Reading the interface of a minibinder for cytidine deaminase

The starting design is a 72-residue minibinder that lays two helices against cytidine deaminase from Variovorax. Every structure and outcome described here comes from computation, and none reflects a measured affinity.

Target sequence: MSADLSPRDLELLRMAIRLSDESKARGRHPFAAVVANEHGEVVVTAGNNSMPPEGDPTQHAELAAAAQAARLLSPEQLARCTLYTSAEPCCMCAGAIYWTNIGRVVYALSEHALLGLTGDHPENPTFSLPCREIFARGQRRVEVVGPLLEEEASAPHIGFWTAGH

Starting design: GRAELKRALAEAQATIDVLERINAELYDLTYRAFQARDSEAYDKFFRQLSANNRKMMPVYTRMADLRQALAQ

Co-folded model of the target and the binder:
Amino acid sequence: MSADLSPRDLELLRMAIRLSDESKARGRHPFAAVVANEHGEVVVTAGNNSMPPEGDPTQHAELAAAAQAARLLSPEQLARCTLYTSAEPCCMCAGAIYWTNIGRVVYALSEHALLGLTGDHPENPTFSLPCREIFARGQRRVEVVGPLLEEEASAPHIGFWTAGH
Amino acid sequence: GRAELKRALAEAQATIDVLERINAELYDLTYRAFQARDSEAYDKFFRQLSANNRKMMPVYTRMADLRQALAQ
Repeated sequence: MSADLSPRDLELLRMAIRLSDESKARGRHPFAAVVANEHGEVVVTAGNNSMPPEGDPTQHAELAAAAQAARLLSPEQLARCTLYTSAEPCCMCAGAIYWTNIGRVVYALSEHALLGLTGDHPENPTFSLPCREIFARGQRRVEVVGPLLEEEASAPHIGFWTAGH
Repeated sequence: GRAELKRALAEAQATIDVLERINAELYDLTYRAFQARDSEAYDKFFRQLSANNRKMMPVYTRMADLRQALAQ
């Protein structure tokens, strides 16, 4: 377990959490993702853009980060990348990570814990399908690490999913 | 004080706006070099993109810290 998690992994996961706060500060949902290569260098970052008028419901942070990284890197390079995300990828984003050939996912706030914060909020109807179950059905392995740092990761969500969010 | 925190946040925001604009330009240059299979240009622009990302990370960290302080 600890051999699969480096100090750089925690640093980059905390960066995704901080970027989720930035997403919130810009009037978006508090989600963000970072893709780093095998050397720990950040390739791309992305926040949520799922709401109109600027965005659409498919523009989740993980999907955007995976898509943007795939434009800069070969499949072989992407296989050695890690995607760091402030919250466990939903099934749509897990599919994007799979199709872009990204080899490793490190996530902070579990979807189960997120559900406890969002409840039945119409802007985040959680799918409740663990990303590990999705990846387990693929023809290639995706390493999954998480949940991690859930208290830190939940902070941008406190009070967010109530009166109009 | 609170006024100083708000001023520091505004300054960090201005810095990140510039760095994000540079990041978008470097991303595009890296992408075009990748598409052209120009490995020399790609390596150059990717190194610049990576360096710009390194500049951006502490600014985002500072902005988060300033927002947390303002929330208290």

On the binder's first helix, Y27, T30, Y31 and F34 gather around target R71 and L72, near the end of a target helix, while binder E20 forms a salt bridge with target R26. The second helix crosses target V42 and V43, then follows the target helix running from M15 to A25. Each step mutates the template, meaning the best design so far.

Step 1. Binder F34, on the first helix, rests against target R71, L72 and L73. What does F34R do?

Prediction: The mutation is predicted to boost binding greatly, and it enters the template. R34 still lies against target R71 and L72 and adds hydrogen bonds to the backbone of A70, R71 and L73. A helix end exposes carbonyl oxygens, which probably suit arginine's donors and positive charge better than a phenyl ring.

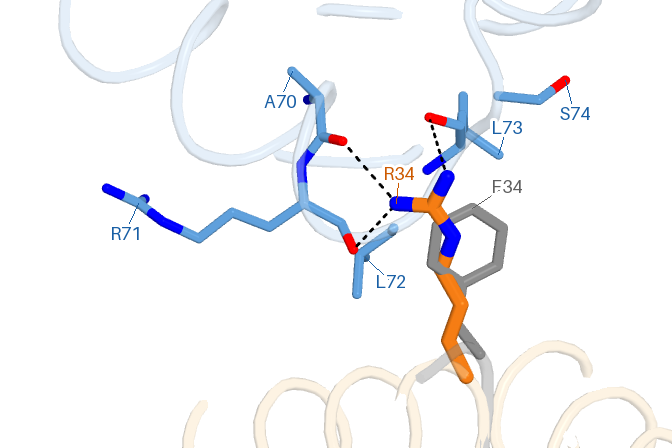
F34R beside target A70, R71, L72 and L73, with the old side chain gray, the new one orange and target residues blue. Throughout, dashed lines are the polar contacts of just the one model drawn; the text goes by what most predictions agree on, which may be fewer bonds.

Step 2. Binder F46, on the second helix, leans on target V43. How does F46I fare?

Prediction: It is expected to diminish binding, so F46 stays. I46 only grazes target V43. Elsewhere, binder Y27 trades its backbone hydrogen bond from target Q68 to T45, and binder R34 loses its packing against target R71. The beta-branched side chain may shift how the binder sits.

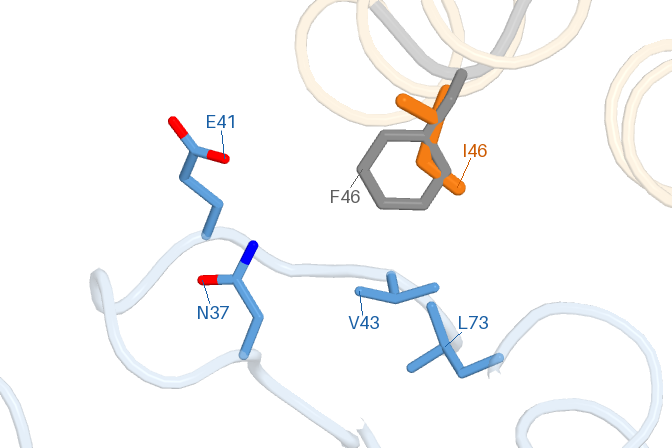
F46I with target N37, E41, V43 and L73.

Step 3. On the second helix, binder S50 just brushes target E41 and V42, and binder A64 touches target R18. What comes of S50L/A64Y?

Prediction: The pair is predicted to boost binding, and both mutations join F34R in the template. L50 settles against target E41 and V43, while Y64 spans target R18 and D21. Binder N53 also gains a hydrogen bond to the backbone of target V43. The larger side chains plausibly fill spare room, though neither can be credited alone.

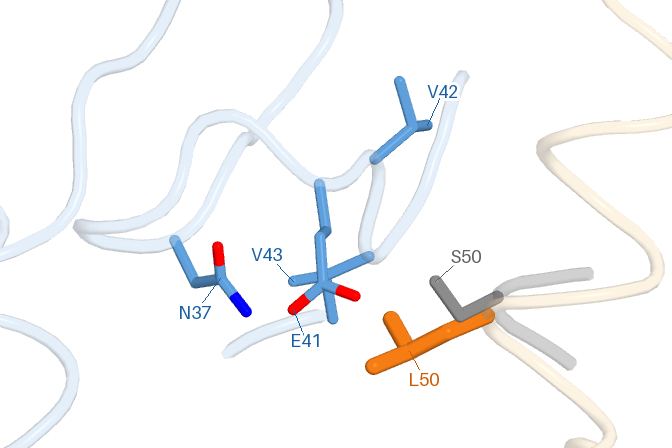
S50L with target N37, E41, V42 and V43.

Step 4. Binder Y31 lies against target R71. Binder R67, late in the second helix, touches target A25 and forms salt bridges with D21 and E22. What happens with Y31F/R67W?

Prediction: Modelled binding diminishes, and the template is kept. F31 still meets target R71, but W67 retains only the contact with target A25. Losing charge pairing at an acidic patch is the likely cost, although the mutations are not tested separately.

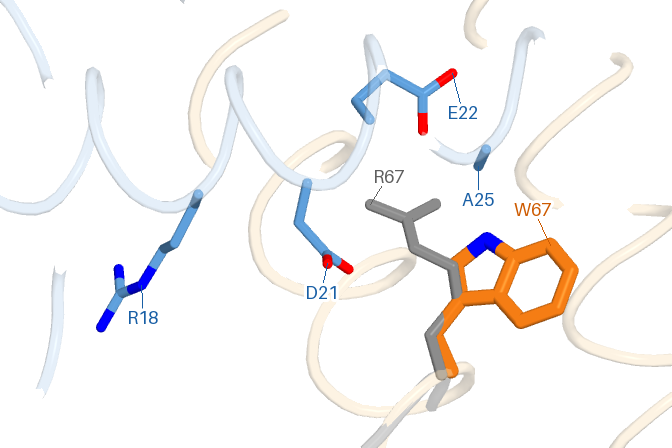
R67W with target R18, D21, E22 and A25.

Step 5. On the second helix, binder N53 hydrogen-bonds to the backbone of target V42 and V43, and binder T61 touches and hydrogen-bonds to target R18. What about N53Q/T61S?

Prediction: Computed binding is about the same, and neither mutation is kept. Q53 touches target V42 without the backbone bonds, and S61 keeps just the hydrogen bond to target R18. The contacts do not explain why these losses cost so little.

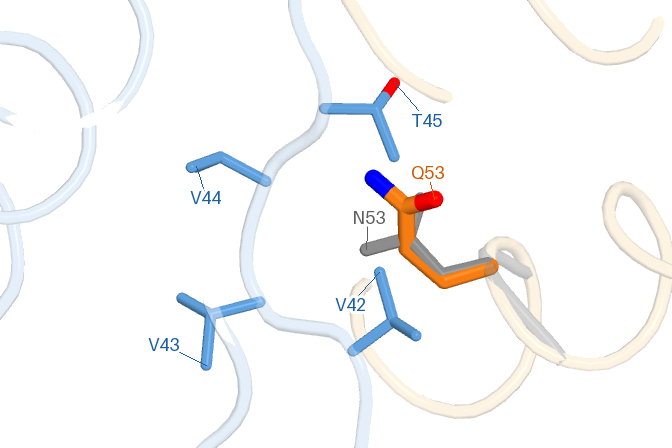
N53Q with target V42, V43, V44 and T45.

Step 6. Binder Y27 nestles among target V44, Q68 and L72 and hydrogen-bonds to the Q68 backbone. What follows when Y27F removes its hydroxyl?

Prediction: Binding is expected to hold level, and the template keeps Y27. F27 loses the hydrogen bond but retains those neighbors and adds target R71, suggesting that the ring matters more than the hydroxyl.

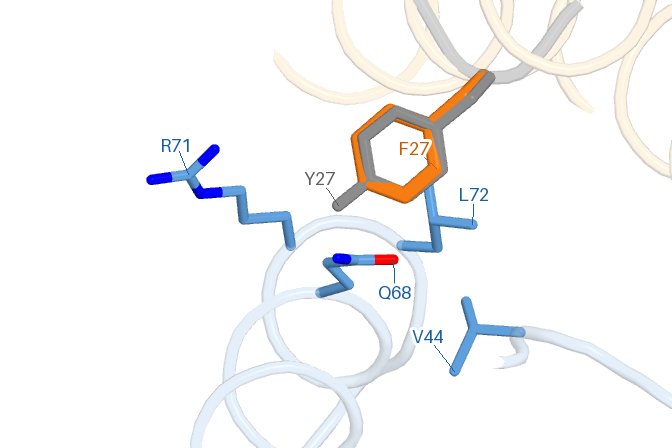
Y27F with target V44, Q68, R71 and L72.

Step 7. In the current template, binder F46 contacts target V43 and L73. What does F46A do?

Prediction: Little change in binding is predicted, and the template stands. A46 makes no lasting target contact, so the ring appears dispensable here. The setback with isoleucine may reflect its shape, or the earlier template, which lacked L50 beside target V43.

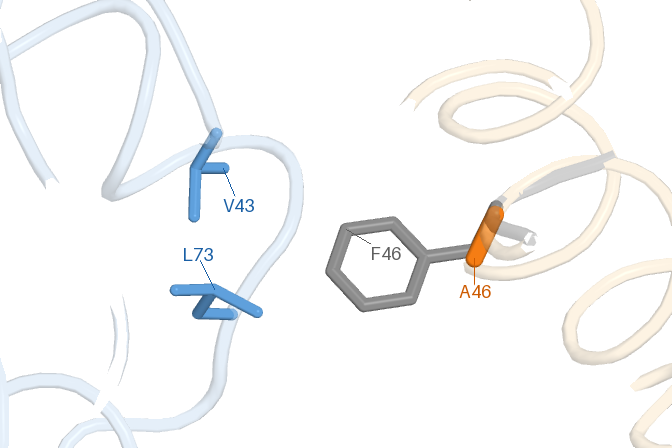
F46A with target V43 and L73.

Step 8. Binder Y64 lies across target R18 and D21. How does Y64F compare?

Prediction: The two come out alike in modelled binding, so Y64 remains. F64 covers the same target residues, which suggests that the hydroxyl adds little.

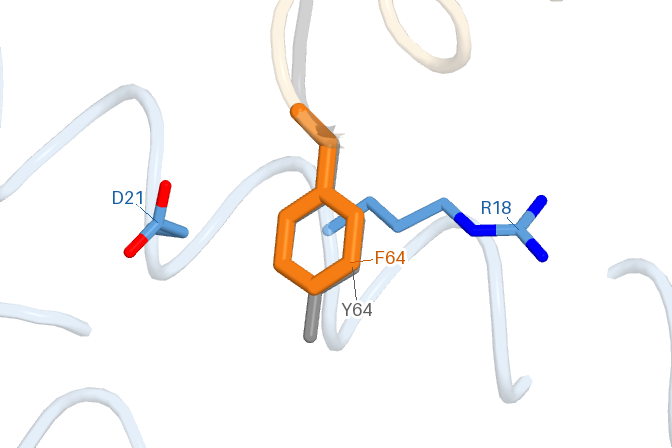
Y64F with target R18 and D21.

Step 9. Binder Y27 touches target V44, Q68 and L72, and binder T30, a turn away, also meets L72. What is the effect of Y27F/T30I?

Prediction: Expected binding hardly moves, and the pair is set aside. F27 contacts target Q68, R71 and L72 but not V44, while I30 stays on L72. The more hydrophobic side chain seems to find nothing further to cover.

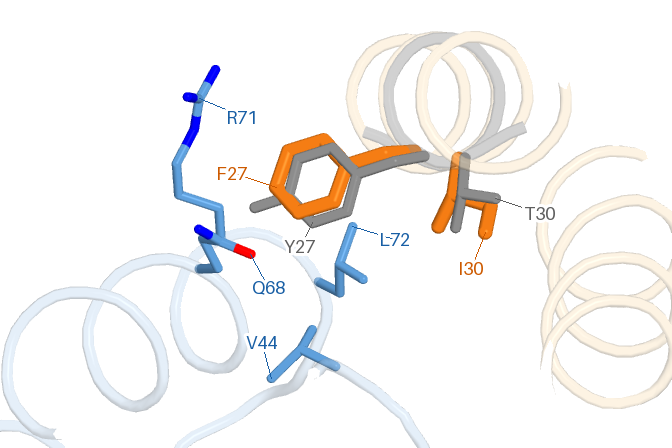
Y27F/T30I with target V44, Q68, R71 and L72.

Step 10. Q72, the binder's C-terminal residue, has no consistent partner on the target. Does Q72R matter?

Prediction: Binding is predicted to stay much the same, and Q72 is retained. R72 finds no regular partner either, probably because the tail lies too far from the target.

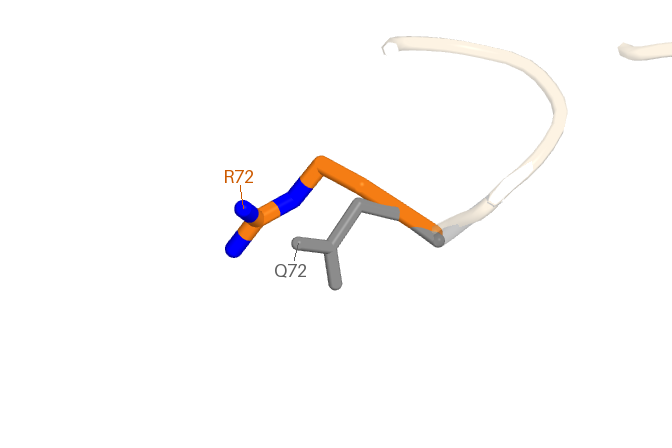
Q72R, with no target residue near enough to be drawn.

Step 11. Binder F46 sits against target V43 and L73. How does F46L turn out?

Prediction: Computed binding is essentially unchanged, as is the template. L46 merely skims target L73. Like alanine, it suggests that this template depends little on packing here.

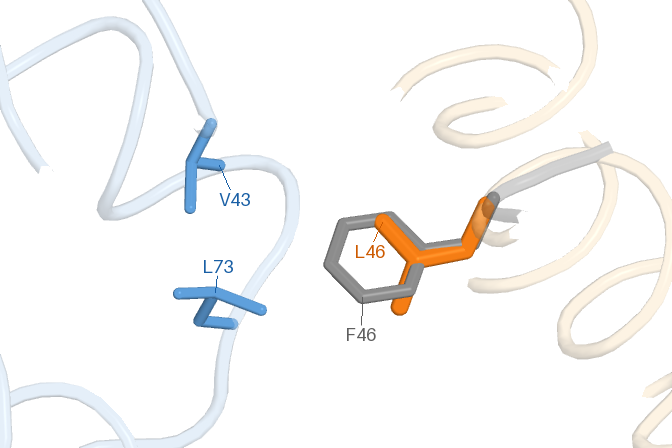
F46L with target V43 and L73.

Step 12. Binder Y31 rests its ring on target R71. What happens with the smaller side chain of Y31T?

Prediction: The variant roughly matches the template in predicted binding and is not adopted. T31 touches target R71 and L72, and binder L49 gains contact with target L72, while binder Y27 leaves target V44. These shifts may offset one another.

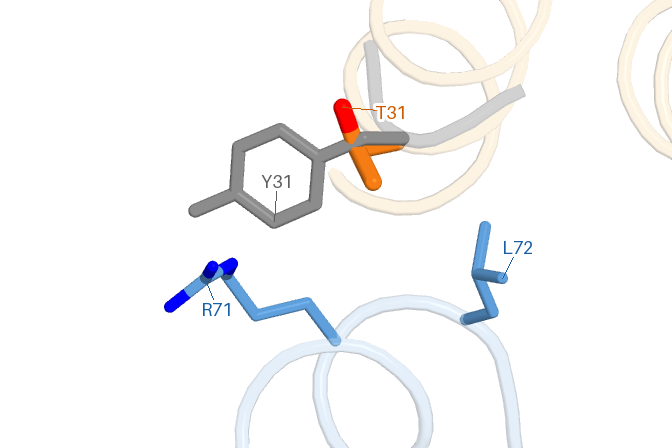
Y31T with target R71 and L72.

Step 13. Binder E20 pairs its charge with target R26. What does shortening it through E20D do?

Prediction: No clear change in binding is expected, and E20 stays. D20 still forms the salt bridge, so either acid seems able to serve.

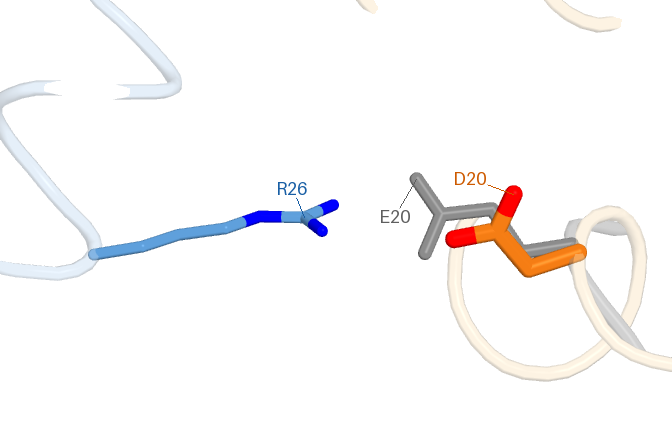
E20D with target R26.

Step 14. On the first helix, binder E25 makes no regular target contact, while binder Y27 meets target V44, Q68 and L72. What results from E25V/Y27F?

Prediction: Modelled binding holds steady, and neither mutation carries forward. V25 stays off the interface, and F27 touches target V44, Q68, R71 and L72, apparently standing in for tyrosine again.

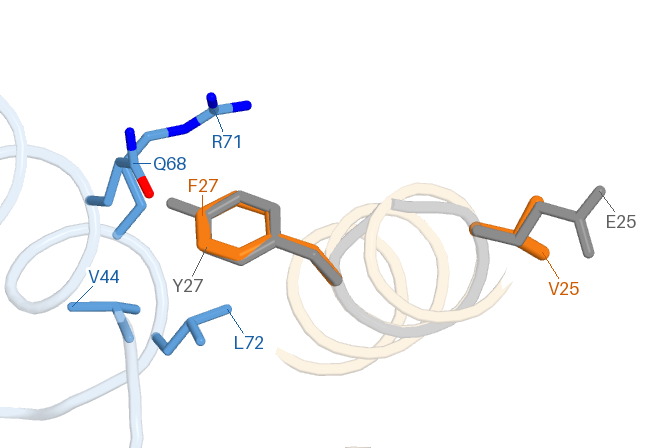
E25V/Y27F with target V44, Q68, R71 and L72.

Step 15. Binder E20 bridges to target R26, and binder Y27 hydrogen-bonds to the backbone of target Q68. How does E20D/Y27F fare?

Prediction: Binding is predicted to be comparable, leaving the template in place. F27 keeps the ring packing without the hydrogen bond, and this time D20 has no persistent target contact. The salt bridge therefore seems to contribute little.

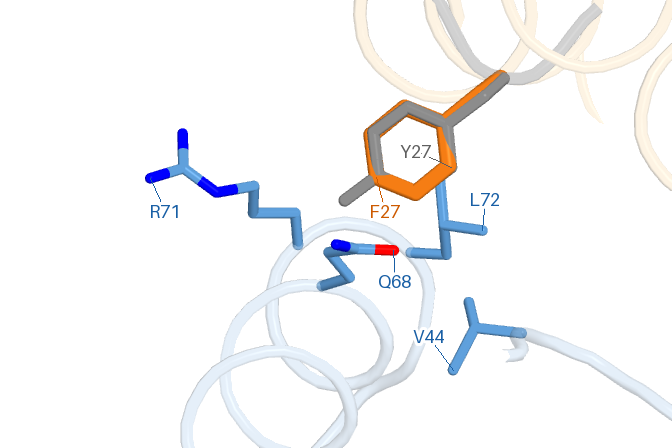
Y27F with target V44, Q68, R71 and L72.

Step 16. Binder Y27 sits among target V44, Q68 and L72, and binder R34 hydrogen-bonds to the backbone of target A70, R71 and L73. What does Y27F/R34K bring?

Prediction: Computed binding stays about level, and the template is unchanged. F27 exchanges target V44 for R71. K34 loses the bond to target A70 but keeps those to R71 and L73, consistent with this helix end accepting either long, positively charged donor.

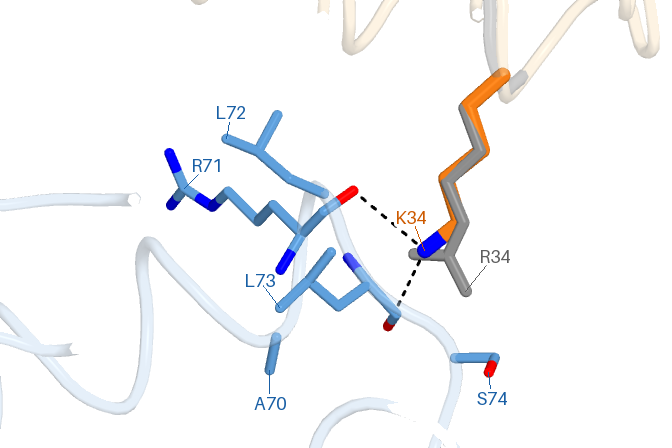
R34K with target A70, R71, L72 and L73.

Step 17. Binder I16, on the first helix, lacks a stable target contact, while binder Y27 touches target V44, Q68 and L72. What about I16A/Y27F?

Prediction: The pair is expected neither to boost nor to diminish binding appreciably, and it is not kept. F27 meets target Q68, R71 and L72, and binder Y60 loses touch with target E22. A16 remains away from the target, which probably explains why it is tolerated.

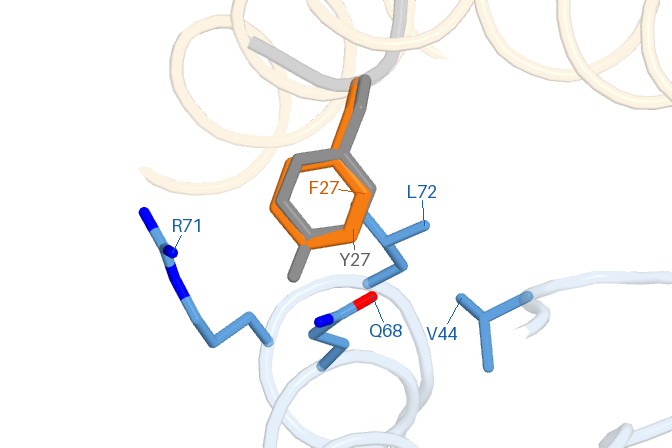
Y27F with target V44, Q68, R71 and L72.

The best design overall is the template from step 3, F34R/S50L/A64Y, which is predicted to bind far better than the start and has a confidently modelled interface.

Final design: GRAELKRALAEAQATIDVLERINAELYDLTYRARQARDSEAYDKFFRQLLANNRKMMPVYTRMYDLRQALAQ

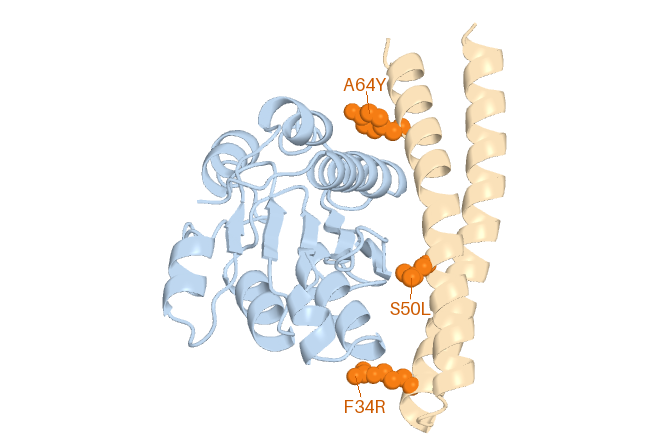
The whole final complex, with the target pale blue, the binder pale orange and the side chains of F34R/S50L/A64Y as orange spheres.

Above all, the predictions favor a long, positively charged hydrogen-bond donor at binder position 34, facing the target backbone from A70 to L73. On the second helix, they favor leucine at 50 against target E41 and V43, together with an aromatic ring at 64 over target R18 and D21. Arginine at binder position 67 probably matters for pairing with target D21 and E22. Tyrosine and phenylalanine serve about equally at binder position 27, beside target Q68 and L72, and the substitutions tried at binder positions 16, 20, 25, 30, 53, 61 and 72 make little difference. The predictions argue against phenylalanine at 34, against Y31F/R67W, which removes the charge facing the acidic patch, and against isoleucine at 46, at least in the template where it is tried.